Antibody substitutions against a bacterial lipoyl-binding domain-containing protein

Target sequence: MSTSDLLSEMPGSVVSIEKTVGDSVEADETILVIEAMKMEIPVAAPRAGKISTILVGPGDQISEGQKLAVIEF

Starting antibody Fv: VH: QVQLVQSGAEVKKPGASVKVSCKASGYTFLSYAMHWVRQAPGQGLEWMGRINPYSGQTKYAPRLQDRVTMTRDTSTSTVYMELSSLRSEDTAVYYCAREDHGGSLDYWGQGTTVTVSS VL: DVVMTQSPLSLPVTLGQPASISCKSSQSLSSERRRNLFHWFQQRPGQSPRRLIYKVSSRASGVPDRFSGSGSGTDFTLKISRVEAEDVGVYYCMQLDKGRATFGQGTRLEIK

Predicted complex (target, then binder):
């Protein structure tokens, strides 16, 4: 079993979570949305898999490089 | 089954502190934020604050931020709410409630009655 | 700071008749993602609150289809198409804004 961490590329805050733990996702499917520099930026799955954890929720402050979710494939 | 089980009722004197626990089971504890909400007798719901159990990040209601502390113990899947400098106005039922990923409060604890009396 | 204002605060209803509860937010919920952070809760006498409607219009598990939610912008409505005795209780709207929850004052529904 392999995993891939979903990391934030920039500081910001979480706007919404679009999936839940246990959901299957396709590559490029949006998992959550962050706000950075007054823009809403989708954070997409890098590959197909199943979401094993989500570590943030709406309103959380996030740092560049912060782990947001884990995907199993 | 998701369950949120809170600690038992408390009777306190003004000026004391109370610490209420909420033990979670039936789900991945670290993946869901936990809220605390209180309800004074005959009154509506008042949000107290929120903790992300993974990061420990908290947000508190401005009216309570000087007196409330929320913590968690990841090894026991338990969140805590501590309220200090108690006043009679703090007499209420205190609830924990889980935030689902959509930002709703999908499961609630049974409530903990805290009575502050002289 | 968001303020959620419910009306009416007291709602006596005859069994079998419709009921409608309004909730107004002090901040416009102008995007679908922000609109989806608006929810309704029911508290029956002597019980903990329970989720009733989430994301404006989605019924929670176990909620009868006589309950419906709608709204956008600042104005949101909870409707009960035919009130039953088990619907007695207090109804709260809630908005989550930047991780902070704000509840309305509550609407007490009674059978008259």

The site on this lipoyl-binding domain-containing protein includes the strands and loop from T53 to Q61, the stretch from V15 to V21, and a patch where V33 lies near the acidic E35 and E40. Antibody residues are marked HC (heavy chain) or LC (light chain) and numbered sequentially along each chain; unmarked residues belong to the target. All structures and binding outcomes here are computational estimates, and none has been measured. Each round is compared with the reference, the best design so far.

Q: HC L30 grazes I54 and L55, while HC S31 hydrogen-bonds to the I54 backbone. What does HC L30F/S31R do in CDR-H1?

A: The predicted effect is strongly negative. The phenylalanine rests on L55, the arginine reaches V21, T53 and the S52 backbone, and HC H101 loses its packing against T20. The added bulk may displace the neighbouring loop, though neither substitution is tested alone.

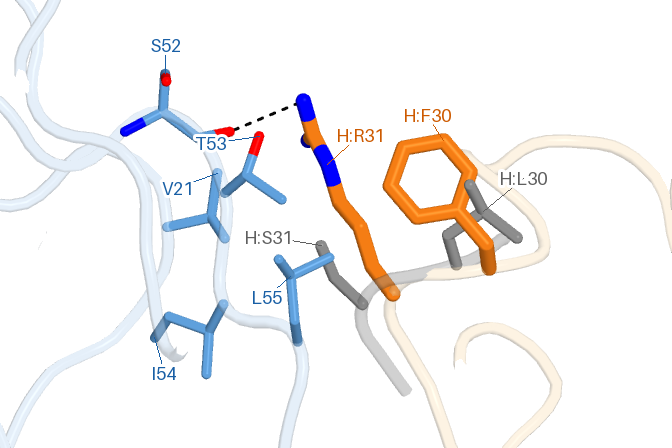
HC L30F/S31R near V21 and S52 to L55, with old side chains gray, new ones orange and target residues blue. Throughout, dashed lines are the polar contacts of just the one model drawn; the text follows the consensus of the predictions, so the two can differ.

Q: In CDR-L1, LC R33 lies against V15, S16 and V33 and forms salt bridges with E18 and E40; LC F38 has no lasting target contact. How does LC R33Y/F38L fare?

A: It is a better predicted binder and becomes the reference. The tyrosine sits against V33 and E40, while the leucine stays off the target. Elsewhere, LC R34 meets V15, HC K59 packs against G59, and LC G99 gains a backbone hydrogen bond with P58. The pair may seat the antibody well enough to outweigh the lost salt bridges.

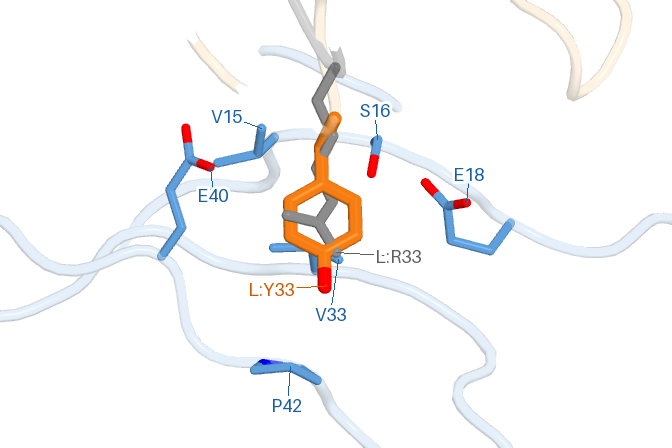
LC R33Y with V15, S16, E18, V33 and E40.

Q: HC R50 in CDR-H2 pairs with D60 and bonds to the P58 backbone. HC H101 in CDR-H3 nestles among I17, T20, V21 and I54, hydrogen-bonding to T20. What follows from HC R50Y/H101I?

A: The modelled interface deteriorates sharply. No reliable binding arrangement emerges, so the new contacts are unknown. Removing a charge pair and histidine's hydrogen bond together is a plausible cause.

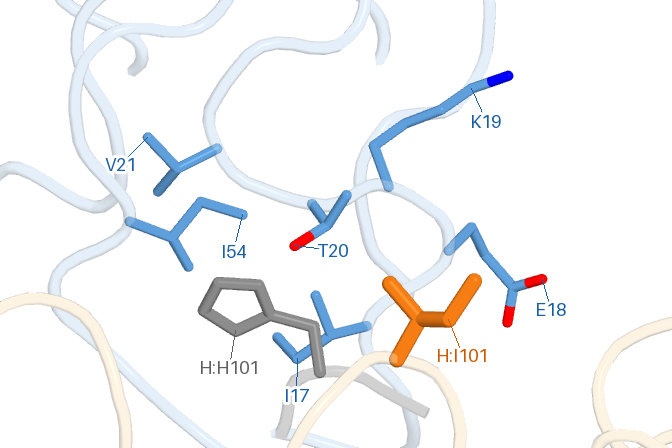
HC H101I with I17, T20, V21 and I54.

Q: HC T28 brushes T53, and LC G99 in CDR-L3 bonds backbone to backbone with P58. What about HC T28I with LC G99E?

A: This variant is predicted to bind more weakly. The isoleucine leans on T53, but the glutamate makes no stable contact and LC R34 leaves V15. Glycine may permit a close backbone approach that glutamate hinders.

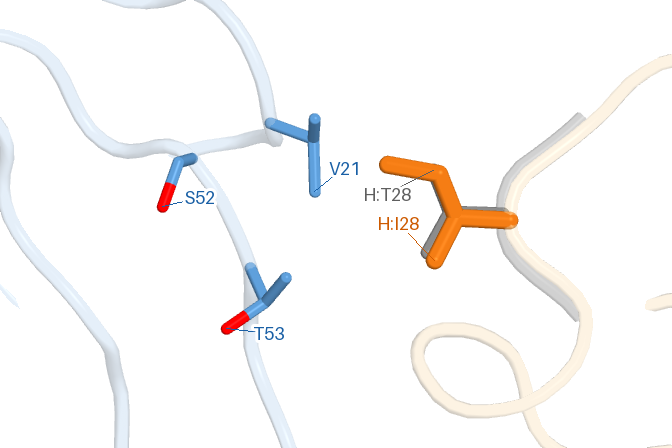
HC T28I beside V21, S52 and T53.

Q: HC Y54 in CDR-H2 rests on L55. How does HC Y54I compare?

A: It is a much poorer predicted binder, with no dependable placement on the target. Isoleucine is hydrophobic, but its short, branched shape probably cannot replace a broad ring over L55.

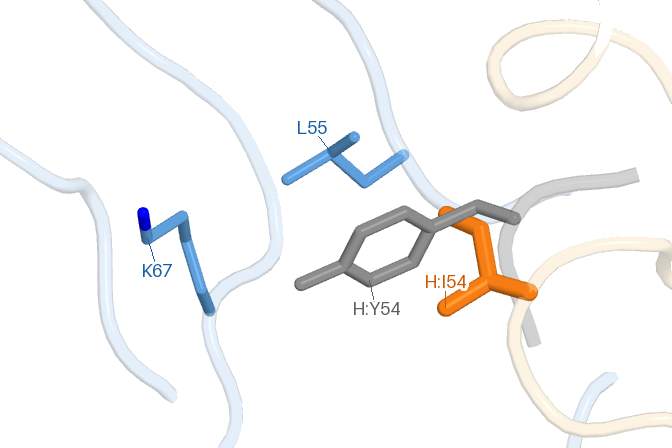
HC Y54I with L55 and K67.

Q: HC S31 bonds to the I54 backbone, while nearby HC A33 has no persistent contact. What comes of HC S31E/A33Y?

A: The predicted effect is markedly negative, and the complex cannot be modelled with confidence. Tyrosine might crowd the interface, or glutamate might suit this acidic target poorly; the two effects cannot be separated.

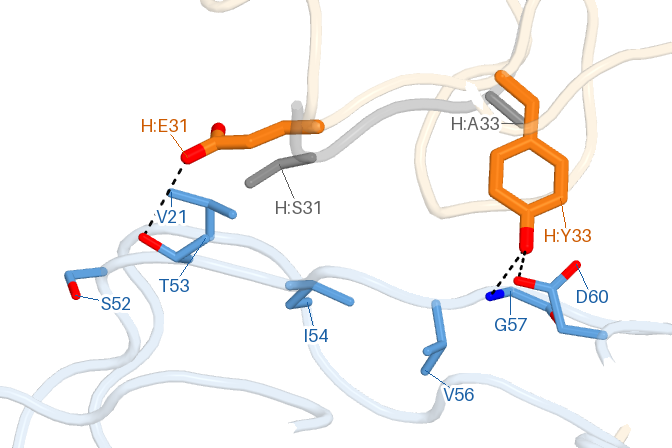
HC S31E/A33Y near T53, I54, G57 and D60.

Q: HC Q57 in CDR-H2 lies along Q61 and hydrogen-bonds to its backbone. What does HC Q57Y do?

A: Binding is predicted to be far weaker. The ring covers D60 and Q61, but the hydrogen bond disappears, as does HC K59's packing against G59. Ring contact apparently cannot make up for the amide's bond.

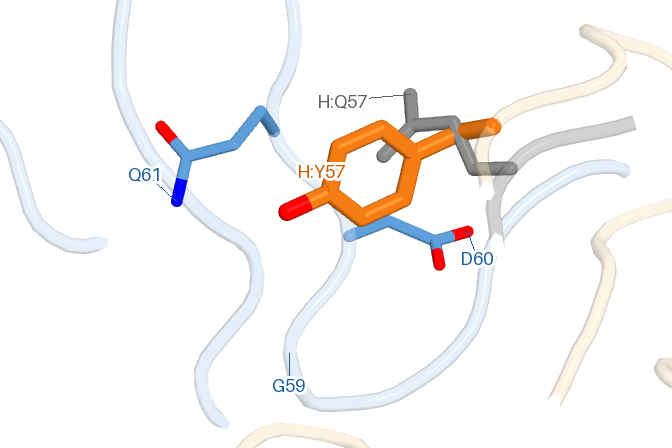
HC Q57Y beside G59, D60 and Q61.

Q: And HC Q57P, replacing that same partner of Q61?

A: The modelled interface again deteriorates greatly. Proline holds no steady contact, cannot donate a hydrogen bond and may distort the loop. Both replacements point to the value of glutamine's amide.

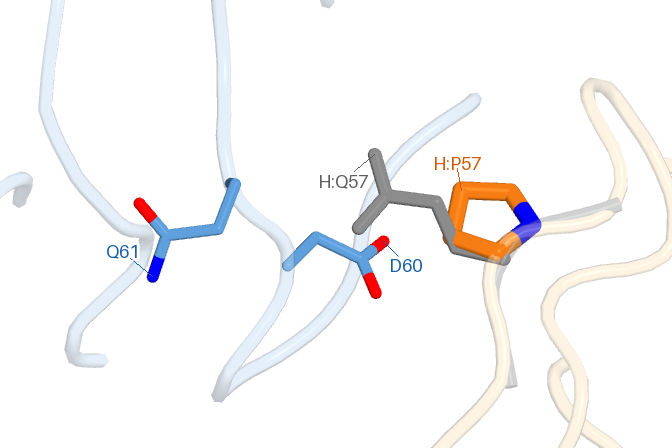
HC Q57P with D60 and Q61.

Q: HC R50 engages P58 and D60, and LC Y33 touches V33 and E40. What happens with HC R50D plus LC Y33A?

A: The result is a far poorer predicted binder. The aspartate has no stable partner, and the alanine touches V15, which LC R34 leaves. HC K59 trades its G59 hydrogen bond for a salt bridge with D60. Charge reversal near D60 and loss of the ring could both contribute.

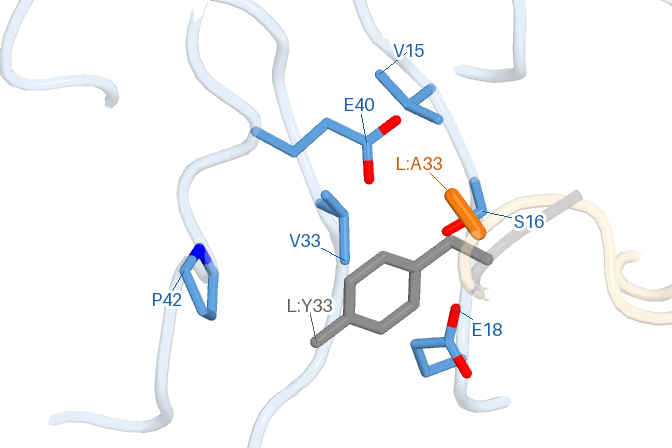
LC Y33A with V15, E18, V33 and E40.

Q: HC A33 in CDR-H1 makes no regular contact with the target. How does HC A33I fare?

A: It is predicted to bind more tightly and becomes the reference. Isoleucine reaches G57, and HC Q57 adds contact with D60. Since glycine leaves its backbone exposed, a medium-sized hydrophobic side chain probably fills spare room against it.

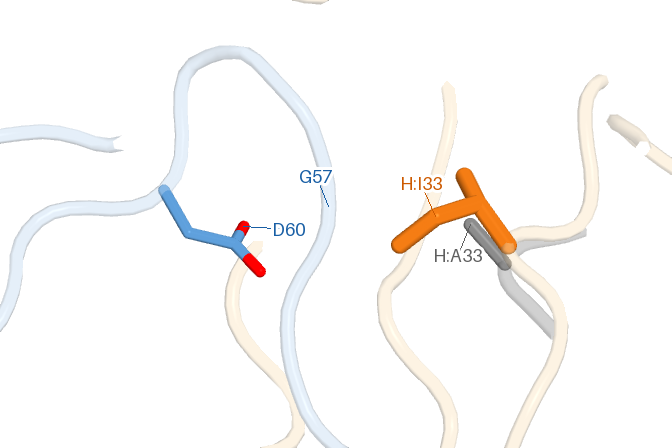
HC A33I beside G57 and D60.

Q: Neither LC L38 nor CDR-L3's LC L96 consistently touches the target in this reference. What does LC L38F/L96N do?

A: The modelled interface improves, and both substitutions carry forward. The restored phenylalanine stays off the target, and the asparagine only skims P58. However, LC R34 gains salt bridges with E35 and E40 and LC L37 settles on P58, while LC Y33 leaves E40. The benefit seems indirect, perhaps a repositioning of CDR-L1 by either substitution or both.

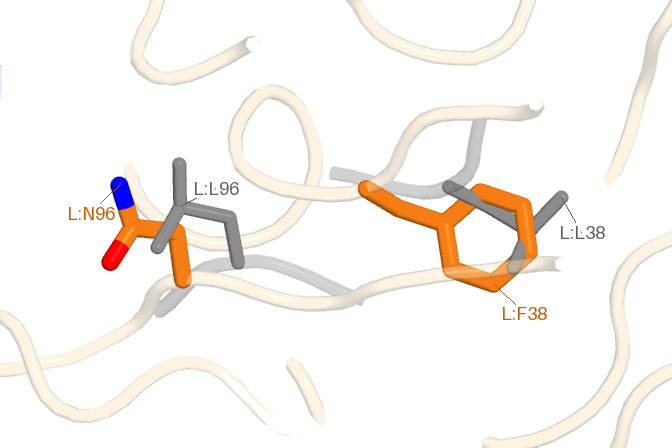
LC L38F/L96N, with no target residue near enough to draw.

Q: LC L37 in CDR-L1 sits against P58. What is the effect of LC L37Q?

A: The predicted effect is negative. Glutamine still touches P58, so the contacts alone do not explain it. Proline's nonpolar ring may simply prefer leucine.

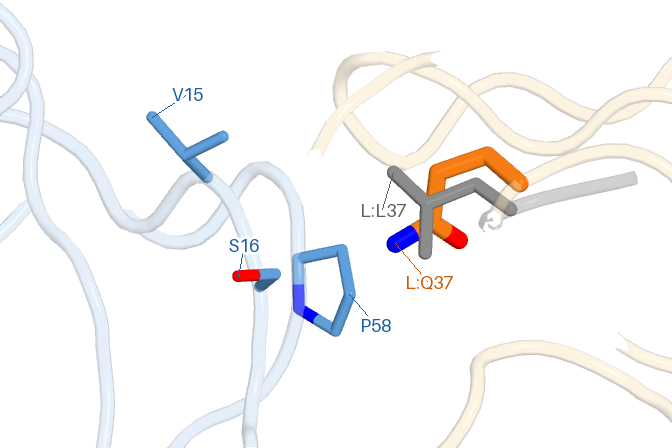
LC L37Q with V15, S16 and P58.

Q: HC L30 lightly touches I54 and L55, while HC N52 in CDR-H2 hydrogen-bonds to D60 and the L55 backbone. How does HC L30P/N52H compare?

A: It is predicted to bind more weakly. Histidine keeps the L55 bond and presses against L55 and V56 but loses D60; proline has no lasting contact. HC H101's packing on T20 and LC G99's bond to P58 also go. The missing D60 bond or a proline-altered loop could be responsible.

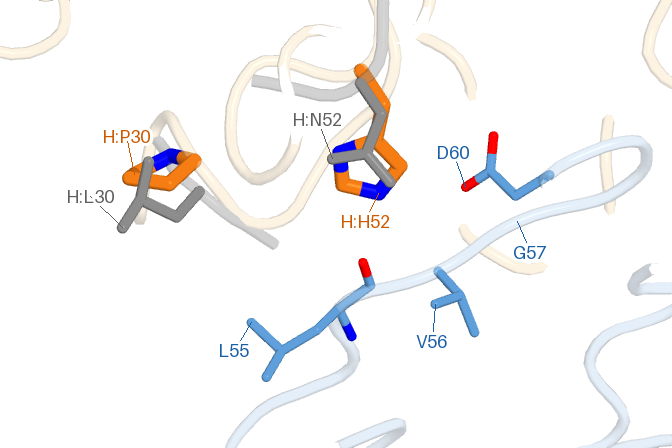
HC L30P/N52H near L55, V56, G57 and D60.

Q: What happens when HC S31I removes the hydroxyl from the serine that bonds to the I54 backbone?

A: Predicted binding is essentially unchanged, and the reference keeps serine. Isoleucine grazes V21 and S52 to L55 without that bond, and HC H101 loses its hydrogen bond to T20. These bonds appear dispensable here, or are offset by the light contacts.

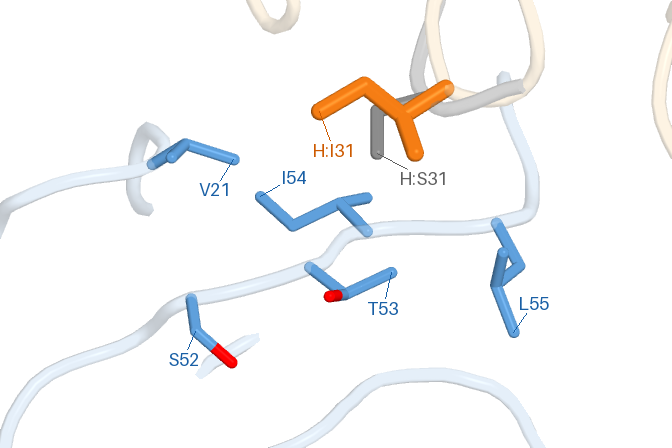
HC S31I with V21 and S52 to L55.

Q: HC K59 in CDR-H2 touches G59 and bonds to its backbone, and LC Y33 now lies against E18 and V33. What about HC K59Y with LC Y33F?

A: The pair gives a poorer predicted binder. The new tyrosine keeps both G59 interactions and adds a hydrogen bond to Q61, while the phenylalanine meets V33 and E40. These contacts offer no clear explanation, though losing a positive charge near D60, or the light-chain hydroxyl, may matter.

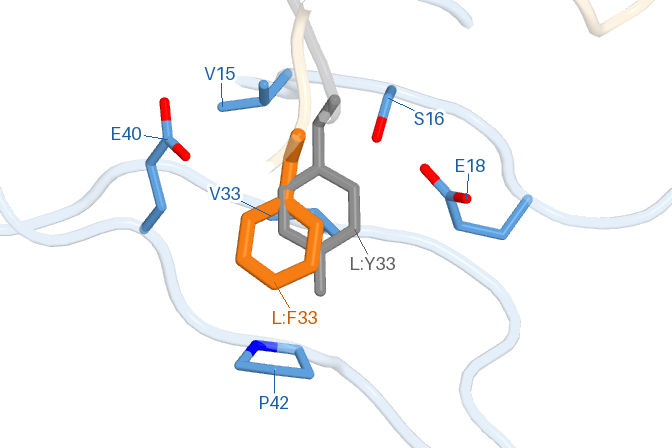
LC Y33F with V15, E18, V33 and E40.

Q: HC Y54 lays its ring on L55. What does HC Y54W do?

A: The modelled interface holds about level, and tyrosine stays. Tryptophan also covers L55, which, set against the isoleucine result, suggests that an aromatic face is what counts.

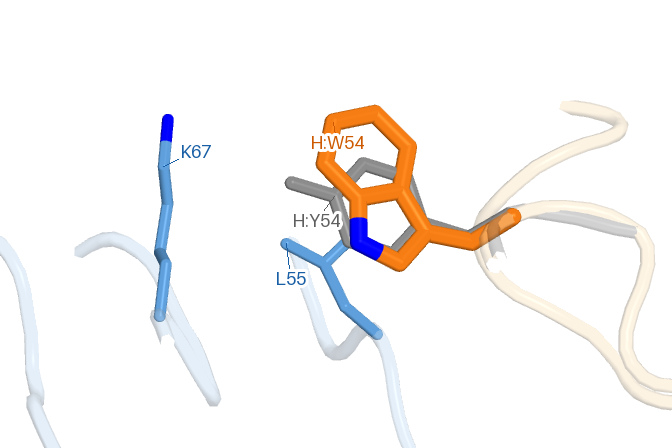
HC Y54W beside L55 and K67.

The best design overall differs from the start by HC A33I and LC R33Y/L96N, and is a far better predicted binder.

Its sequence: VH: QVQLVQSGAEVKKPGASVKVSCKASGYTFLSYIMHWVRQAPGQGLEWMGRINPYSGQTKYAPRLQDRVTMTRDTSTSTVYMELSSLRSEDTAVYYCAREDHGGSLDYWGQGTTVTVSS VL: DVVMTQSPLSLPVTLGQPASISCKSSQSLSSEYRRNLFHWFQQRPGQSPRRLIYKVSSRASGVPDRFSGSGSGTDFTLKISRVEAEDVGVYYCMQNDKGRATFGQGTRLEIK

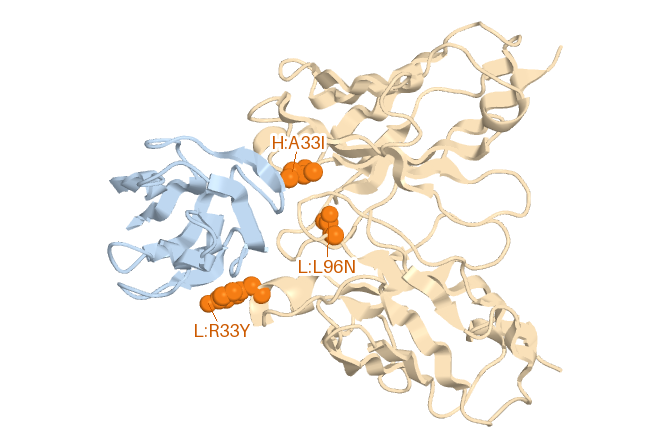
The final complex, with the target pale blue, the antibody pale orange and side chains that differ from the start as orange spheres.

The predictions favor a binder that grips the target's L55 to Q61 segment with well-placed polar groups: HC R50 and HC N52 at D60, HC Q57 at the Q61 backbone, HC K59 at G59, and the backbone of LC G99 at P58. Around these, they favor an aromatic ring at HC 54, isoleucine at HC 33 and leucine at LC 37. HC H101 covers the I17 to V21 stretch, while LC Y33 lies on V33 and LC R34 pairs with E35 and E40. HC 31 tolerates either serine or isoleucine.

The clearest things to avoid are isoleucine in place of the HC 54 ring, tyrosine or proline at HC 57, and a polar replacement for LC L37. Paired substitutions also argue, less directly, against removing positive charge near D60 or crowding CDR-H1 with large side chains.